Interviewer: A tyrosine sits on a helix of our target, a bacterial alpha/beta fold hydrolase, near a methionine and a valine. The binder is a nanobody, and both chains are numbered sequentially.

Target: MKGTAGELFVDDGGTGPGTPVVFVHSACGDTRQWAAQLQQVRKQRRAVALDLRGHGRSTLTLNADFTVEDFSQDVATVVDGLGLSRVVLVGHSLGGAVCVAYAAAHPERVAGLFLLDPASDGREVPKEAAEGMMAALDTDGWAQVIEQYWGTLLEPSTPQVREQVLGQLRRTQRAAVKAAMGSLLKFDPVTALKRYPGPSLSVITPLNQTPGAYHVLVPSLPSKLVTGTGHWVQLDAPEQVNTLLEGFLATVP

Starting nanobody: QVQLVESGGGLVQAGGSLRLSCAVSGRYFIILSQGWFRQAPGKEREFVATISVIGGKTLYADSVKGRFTISRDTAKNMVFLQMNSLKIEDTALYYCAVSYNVNTDGATESGRYDYWGQGTQVTVSS

Predicted structure:
Amino acid sequence: MKGTAGELFVDDGGTGPGTPVVFVHSACGDTRQWAAQLQQVRKQRRAVALDLRGHGRSTLTLNADFTVEDFSQDVATVVDGLGLSRVVLVGHSLGGAVCVAYAAAHPERVAGLFLLDPASDGREVPKEAAEGMMAALDTDGWAQVIEQYWGTLLEPSTPQVREQVLGQLRRTQRAAVKAAMGSLLKFDPVTALKRYPGPSLSVITPLNQTPGAYHVLVPSLPSKLVTGTGHWVQLDAPEQVNTLLEGFLATVP
Amino acid sequence: QVQLVESGGGLVQAGGSLRLSCAVSGRYFIILSQGWFRQAPGKEREFVATISVIGGKTLYADSVKGRFTISRDTAKNMVFLQMNSLKIEDTALYYCAVSYNVNTDGATESGRYDYWGQGTQVTVSS
Repeated sequence: MKGTAGELFVDDGGTGPGTPVVFVHSACGDTRQWAAQLQQVRKQRRAVALDLRGHGRSTLTLNADFTVEDFSQDVATVVDGLGLSRVVLVGHSLGGAVCVAYAAAHPERVAGLFLLDPASDGREVPKEAAEGMMAALDTDGWAQVIEQYWGTLLEPSTPQVREQVLGQLRRTQRAAVKAAMGSLLKFDPVTALKRYPGPSLSVITPLNQTPGAYHVLVPSLPSKLVTGTGHWVQLDAPEQVNTLLEGFLATVP
Repeated sequence: QVQLVESGGGLVQAGGSLRLSCAVSGRYFIILSQGWFRQAPGKEREFVATISVIGGKTLYADSVKGRFTISRDTAKNMVFLQMNSLKIEDTALYYCAVSYNVNTDGATESGRYDYWGQGTQVTVSS
């Protein structure tokens, strides 16, 4: 599918009368992180996942300092290109921010917003840490820097999940990694969340129990704590995520 | 908010060994350098050792070179200081510190570090 910054890979499948579900992966991820959710949801409805620009099997032919809103245009391209009038959005980490940005711009197109350990408000990151990250991403050691951060997010995860996630990180284009991290440092999730009045849920881990978390900054955003997993809850506890997602989908018209 | 917690200090006889640990916890985004400093009573805080995240390069103060080894566990964001052949003059409060923006060339200055632990006491007796 042709996007504004390259070709987008789309995994589209499933049939049924329910509102279609669109899945958006984390920074350095791809559609394969949604395998268990896609399999379950497609039993009863259409479910779509995309690789964001420069991730997985999607290309990046334009290098720029993309915003979260720019990344959300990939969602718009897929939703419009497939002729989907309303969707439920499921976003993980960066994908959470991207889904929030899309819902803020097109609230009438979003039947529900399911966030899975969404990226915190990056404007709450200490200035020195943010500058250090961006400077380090400009060095030949950029992968070691990102792997350090991912290691903290994967601490409770199994070796198999660690290997999958780190493998996907290493296959992501450096320009896409830099743009994704930079975009999160500038995004305003508070204003964006307030523009979406529809059903929402933020599924969080202990890593997201921070002052900058969306559910803390926007108290009207419902939250559900999951323990015993790393940041990739859908990989560490796929059955628990499927249960929570199906429960959410049952409440969406 | 980043928190650094040192452990492993204590009382040891001269010639003995100790292993200090520093756990980095709380919300943080990146660490580029991790180091150890020490402060004896009535003296200024002094550099002991540092390790860079990129490339794993180490630097040591001349007074500890060959006796102390800095290392880290990348997955757990821990830094260690193995202290061998301890001398009475090694008695001090030992601090762990981290930096977001320091390369190894500038890592010996305490002002180049962004967050500090509370310190762990090392006392070397004769």

How does it meet that tyrosine?

Designer: Its CDR1 residue Phe29 lies against it, at target Tyr149, while CDR2 and CDR3 touch nearby helices. Every structure and outcome here is a computer prediction, with nothing measured in a lab.

Interviewer: Tyr28Phe/Gly55Lys: good or bad idea for binding?

Designer: Bad; predicted binding drops. Tyr28 in CDR1 rests on target Thr152, and Gly55 in CDR2 grazes target Gln144. The mutant has no reliable pose, so either the lost hydroxyl or the long lysine could be responsible.

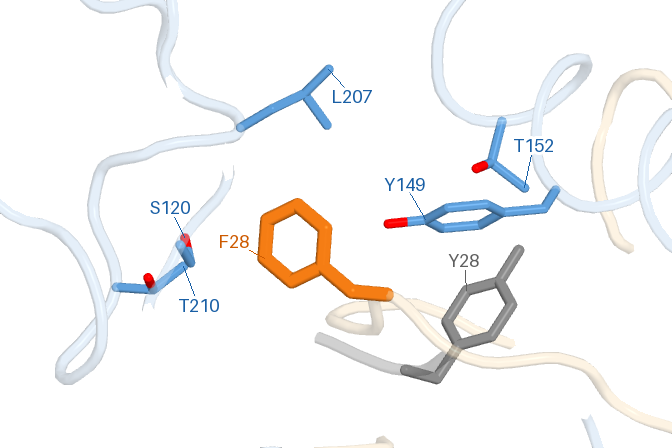
Tyr28Phe overlaid on the earlier pose near target Tyr149, Thr152 and Thr210, with the old side chain gray, the new orange and the target blue. Each close-up shows one of several predicted models, with close polar atoms joined by dashes; the description keeps to bonds found in a majority of the models.

Interviewer: Is Ile30Pro/Gly56Asn a stronger or weaker binder than the starting design?

Designer: Stronger, by prediction, so it becomes the working design. In CDR1, Ile30 touches target Ala129, Met133 and Val145, whereas proline settles against Tyr149. Asn56 in CDR2 newly brushes target Gln148. Binder Arg27 leaves Thr210, but Tyr28 gains Val125 and Pro126, and framework Arg72 hydrogen-bonds to Gln148. Proline may stiffen the loop in a useful shape.

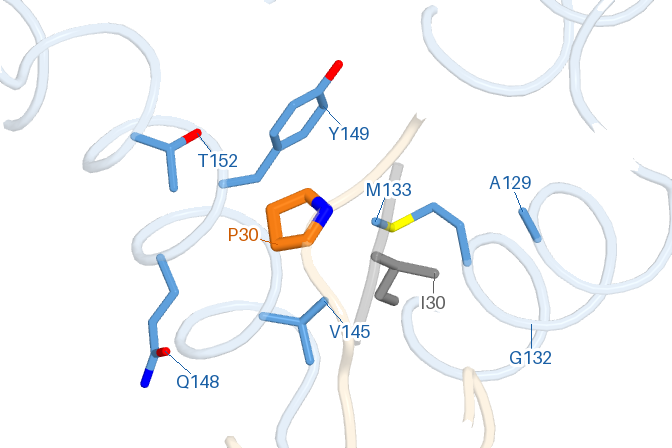
Ile30Pro among target Ala129, Met133, Val145 and Tyr149.

Interviewer: Would Ile54Met/Tyr100Asp bind less well than the working design?

Designer: Yes, far less well in the model, with no trustworthy pose. Ile54 in CDR2 normally sits on target Gly141 and Val145, and Tyr100 in CDR3 on target Glu128 and Ala129. Aspartate could repel that glutamate, and flexible methionine may fit less snugly.

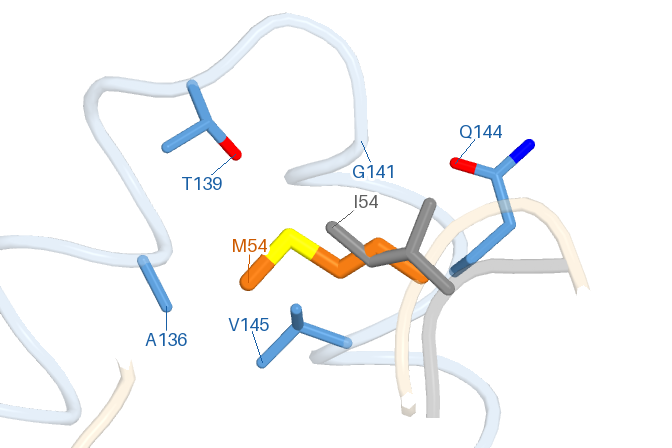
Ile54Met near target Gly141, Gln144 and Val145.

Interviewer: Does Arg27Ser/Tyr100Val bind more tightly?

Designer: Yes, it is predicted to, and both substitutions carry forward. Val100 keeps target Glu128 and Ala129, so a ring seems unnecessary there. CDR1 position 27 trades a glancing touch on target Thr152 for one on Tyr149. Binder Tyr28 gains a backbone hydrogen bond to Tyr149, Pro30 gains Val145, and Phe29 shifts from Met133, Tyr149 and Met181 to Pro126. The loop appears to reseat.

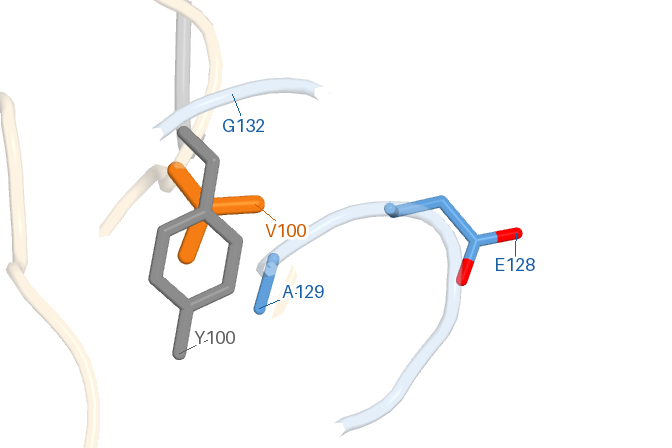
Tyr100Val beside target Glu128, Ala129 and Gly132.

Interviewer: Does Ser27Arg/Val53Ile leave binding intact?

Designer: No, it impairs predicted binding. The restored arginine only skims target Tyr149 and Thr152. Val53 in CDR2 touches target Val145 and Gln148, but isoleucine keeps only Gln148, and binder Leu32 loses Gly132. The extra carbon may disturb a close fit.

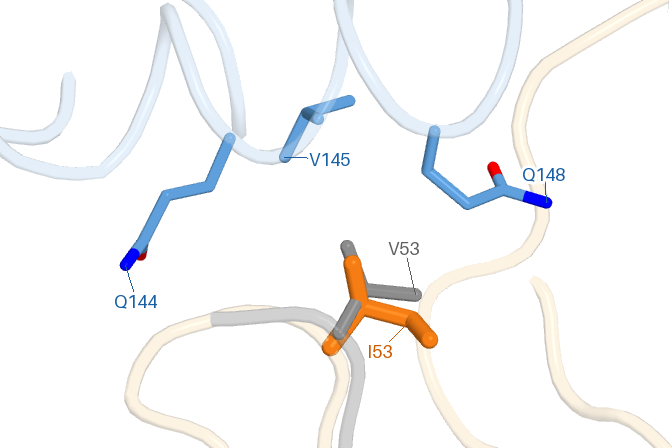
Val53Ile beside target Gln144, Val145 and Gln148.

Interviewer: Does Tyr28Phe/Pro30Leu hold the target more tightly or more loosely?

Designer: Much more loosely, the model says, and no dependable pose emerges. Binder Tyr28 lies on target Val125 and Thr210 and hydrogen-bonds to the Glu124 backbone, which a phenylalanine side chain cannot do. Pro30 nestles among target Met133, Val145 and Tyr149, where leucine would add bulk and free the backbone.

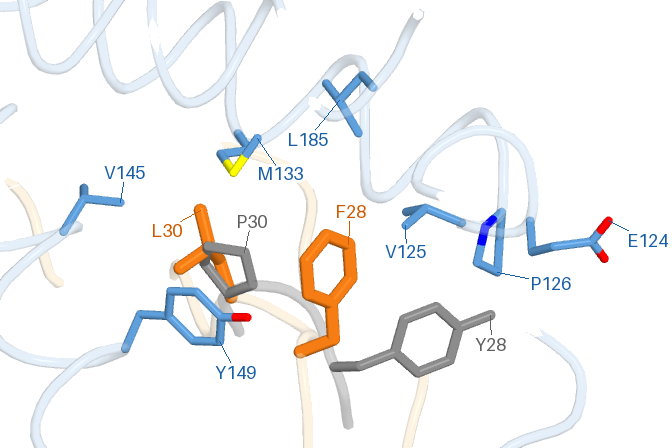
Tyr28Phe/Pro30Leu near target Glu124, Val125, Met133, Val145 and Tyr149.

Interviewer: Is Leu32Gln/Gly55His a good move or a bad one?

Designer: Bad; computed affinity falls sharply, and the placement becomes uncertain. Leu32 in CDR1 covers target Gly132, Ala136 and Val145, a nonpolar patch offering little to an amide. Binder Gly55 makes a backbone hydrogen bond to target Gln144, which a histidine ring might crowd.

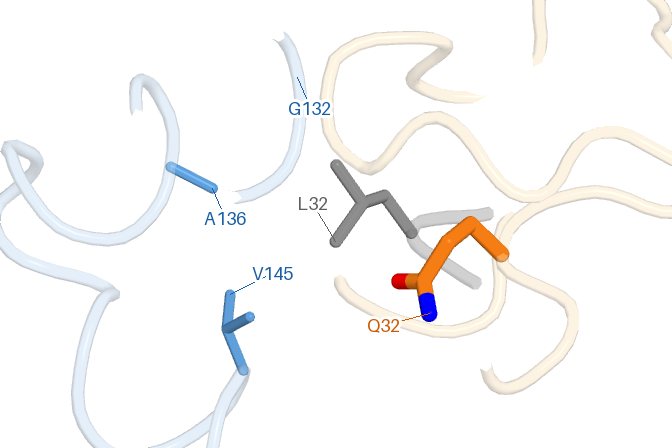
Leu32Gln facing target Gly132, Ala136 and Val145.

Interviewer: Which describes Tyr28Gln/Tyr115Glu, stronger or weaker?

Designer: Far weaker, as modelled. Gln28 keeps target Tyr149 and Thr210 and bonds to the Leu207 backbone, but gives up Glu124 and Val125. CDR3 position 115 loses its light touch on target Pro126. Binder Ile31 and Asn77 gain hydrogen bonds to Gln148, yet Val53 loses Val145, and Asp114 approaches target Glu128. The new bonds apparently cannot offset lost packing and like charges meeting.

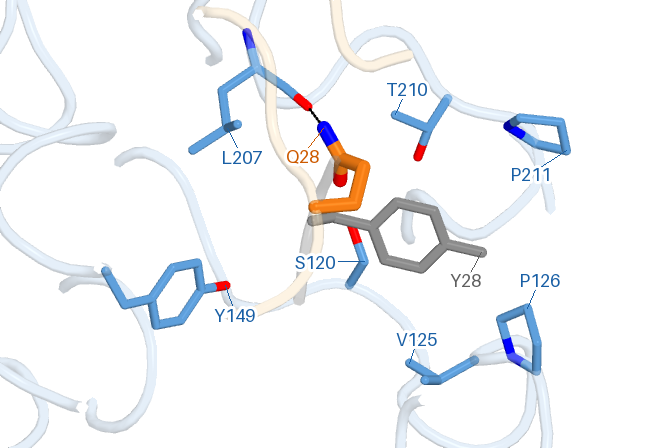
Tyr28Gln near target Val125, Tyr149, Leu207 and Thr210.

Interviewer: Would Tyr28Trp/Asp114Asn bind less well?

Designer: No, it is expected to bind better, and becomes the working design. Trp28 loses tyrosine's hydrogen bond to target Glu124 but keeps the backbone bond to Tyr149, and spreads over Ser120, Asp121, Glu124, Val125, Thr210 and Pro211. In CDR3, Asp114 has no lasting contact, while neutral asparagine hydrogen-bonds to target Glu128. Broader packing and removal of a negative charge could both contribute.

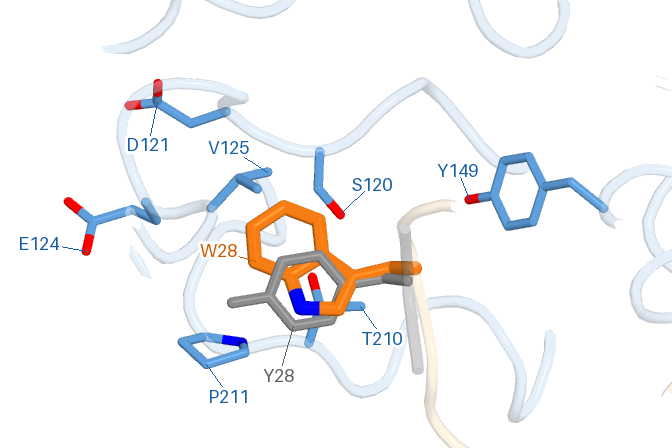
Tyr28Trp among target Ser120, Asp121, Glu124, Val125, Thr210 and Pro211.

Interviewer: Is binding tighter with Ser27Met/Tyr115Leu?

Designer: No, predicted binding is much weaker. Met27 leans on target Thr152, where serine only brushes Tyr149, and Leu115 loses the faint contact with target Pro126. Hydrogen bonds from binder Phe29's backbone to Tyr149 and from Arg72 to Gln148 disappear. As with arginine, a long side chain at 27 may shift CDR1.

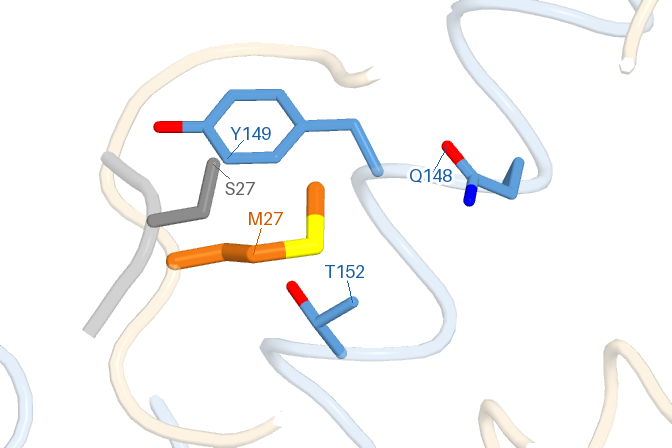
Ser27Met near target Gln148, Tyr149 and Thr152.

Interviewer: Does binding survive Phe29Val/Val53Ile unharmed?

Designer: No, it suffers badly in the prediction. Val29 retains target Val125 and Ala129 but loses Pro126 and the backbone bond to Tyr149. Ile53 again misses target Val145. Binder Trp28 gains Leu207 while slipping off Glu124, Val125 and Pro211, which suggests that the phenylalanine ring helps position its neighbor.

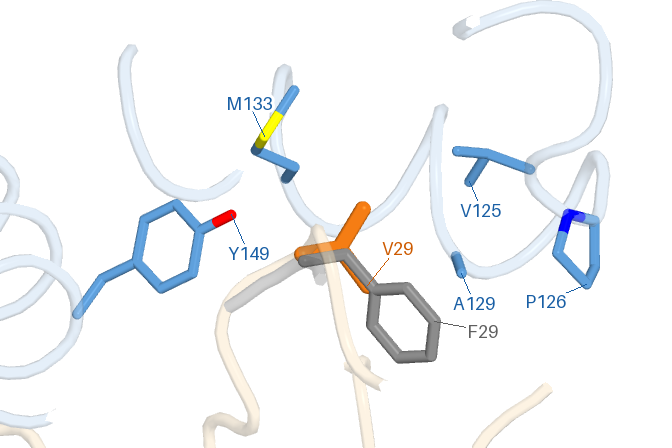
Phe29Val near target Val125, Pro126, Ala129 and Tyr149.

Interviewer: Tighter or looser with Pro30Ala/Ile54Tyr?

Designer: Far looser, by prediction, with no convincing pose. Alanine removes the proline ring that meets target Met133, Val145 and Tyr149. Tyrosine may be too big for isoleucine's place against target Gly141 and Val145.

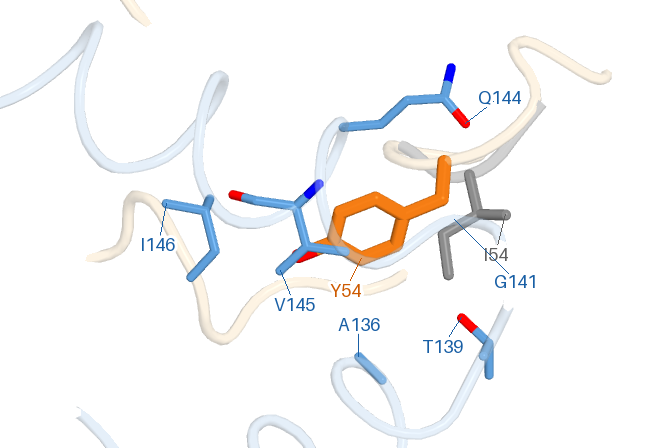
Ile54Tyr overlaid on the earlier pose near target Thr139, Gly141 and Val145.

Interviewer: Ile54Val/Gly55Asp: good idea or bad?

Designer: Neither; predicted binding holds steady, and the working design stays. Val54 keeps target Val145, swaps Gly141 for Thr139 and makes a backbone hydrogen bond to Gln144, which Asp55 now merely grazes. Binder Phe29 loses its bond to Tyr149. The Gln144 bond effectively moves one residue along, so glycine seems dispensable, at least beside valine.

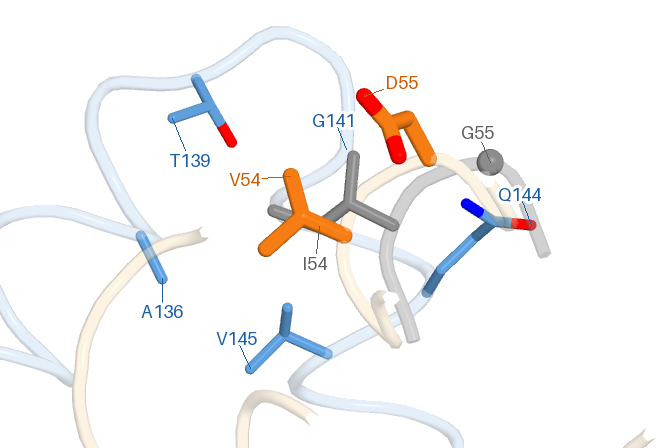
Ile54Val/Gly55Asp near target Thr139, Gly141, Gln144 and Val145.

Interviewer: Is Ile54Trp/Gly55Phe the stronger binder or the weaker?

Designer: Much the weaker, the model suggests, and it cannot be placed with confidence. Two large rings replace the compact CDR2 pair that meets target Gly141, Gln144 and Val145. Crowding is a plausible cause.

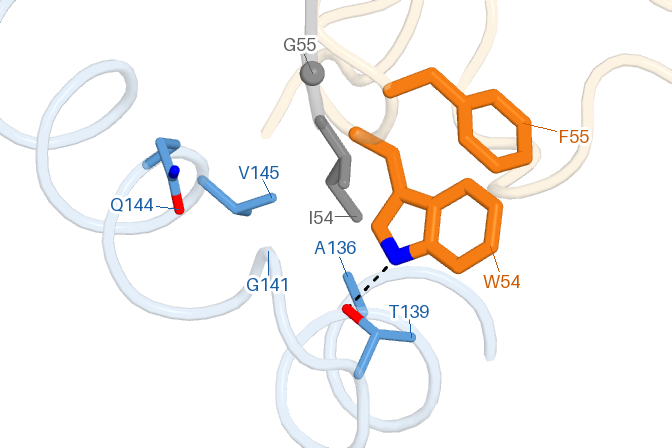
Ile54Trp/Gly55Phe near target Gly141, Gln144 and Val145.

Interviewer: Would Val53Leu/Tyr115Phe bind less well?

Designer: Yes, less well by prediction. Leu53 keeps target Val145 and Gln148 and adds a backbone hydrogen bond to Gln144, while Phe115 loses only the marginal touch on target Pro126. These contacts don't explain the decline.

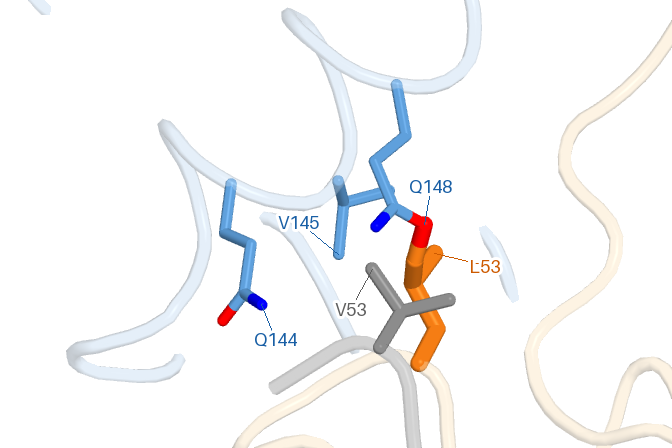
Val53Leu beside target Gln144, Val145 and Gln148.

Interviewer: Which design is best overall?

Designer: The one carrying Arg27Ser/Tyr28Trp/Ile30Pro/Gly56Asn/Tyr100Val/Asp114Asn. It is predicted to bind far better than the start, with a confidently modelled interface.

Its sequence: QVQLVESGGGLVQAGGSLRLSCAVSGSWFPILSQGWFRQAPGKEREFVATISVIGNKTLYADSVKGRFTISRDTAKNMVFLQMNSLKIEDTALYYCAVSVNVNTDGATESGRYNYWGQGTQVTVSS

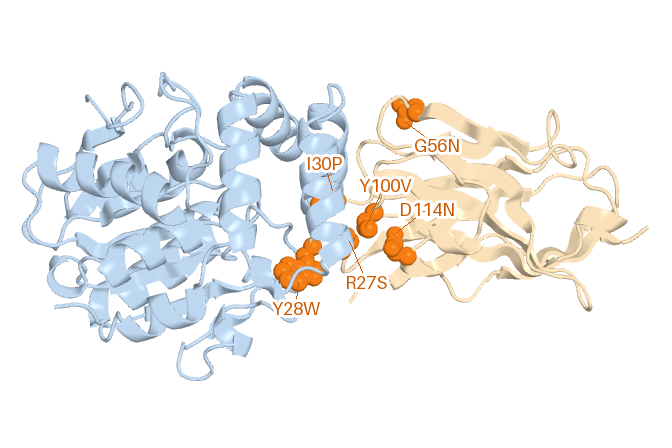
The whole final complex, with the target pale blue, the binder pale orange and side chains that differ from the start as orange spheres.

Interviewer: What does this target want from a binder?

Designer: The substitutions come in pairs, so individual preferences are inferences. The predictions favor a CDR1 with small serine at 27, broad tryptophan at 28 against the target's Val125 and Thr210, phenylalanine at 29 and rigid proline at 30, with backbone hydrogen bonds to target Tyr149. Nonpolar Leu32 covers the patch around target Ala136.

In CDR2 they favor compact, branched side chains against target Val145: valine at 53, and isoleucine or valine at 54, with a backbone bond to target Gln144 nearby. Framework Arg72 and Asn77 supply hydrogen bonds to target Gln148. In CDR3, uncharged Val100 and Asn114 suit target Glu128.

They disfavor long side chains at binder position 27, smaller ones at 28 or 29, enlarging 53, large rings at 54 or 55, and negative charge near target Glu128. Every mutant replacing Pro30, Leu32 or Tyr115 also scores worse, so the predictions favor keeping those too.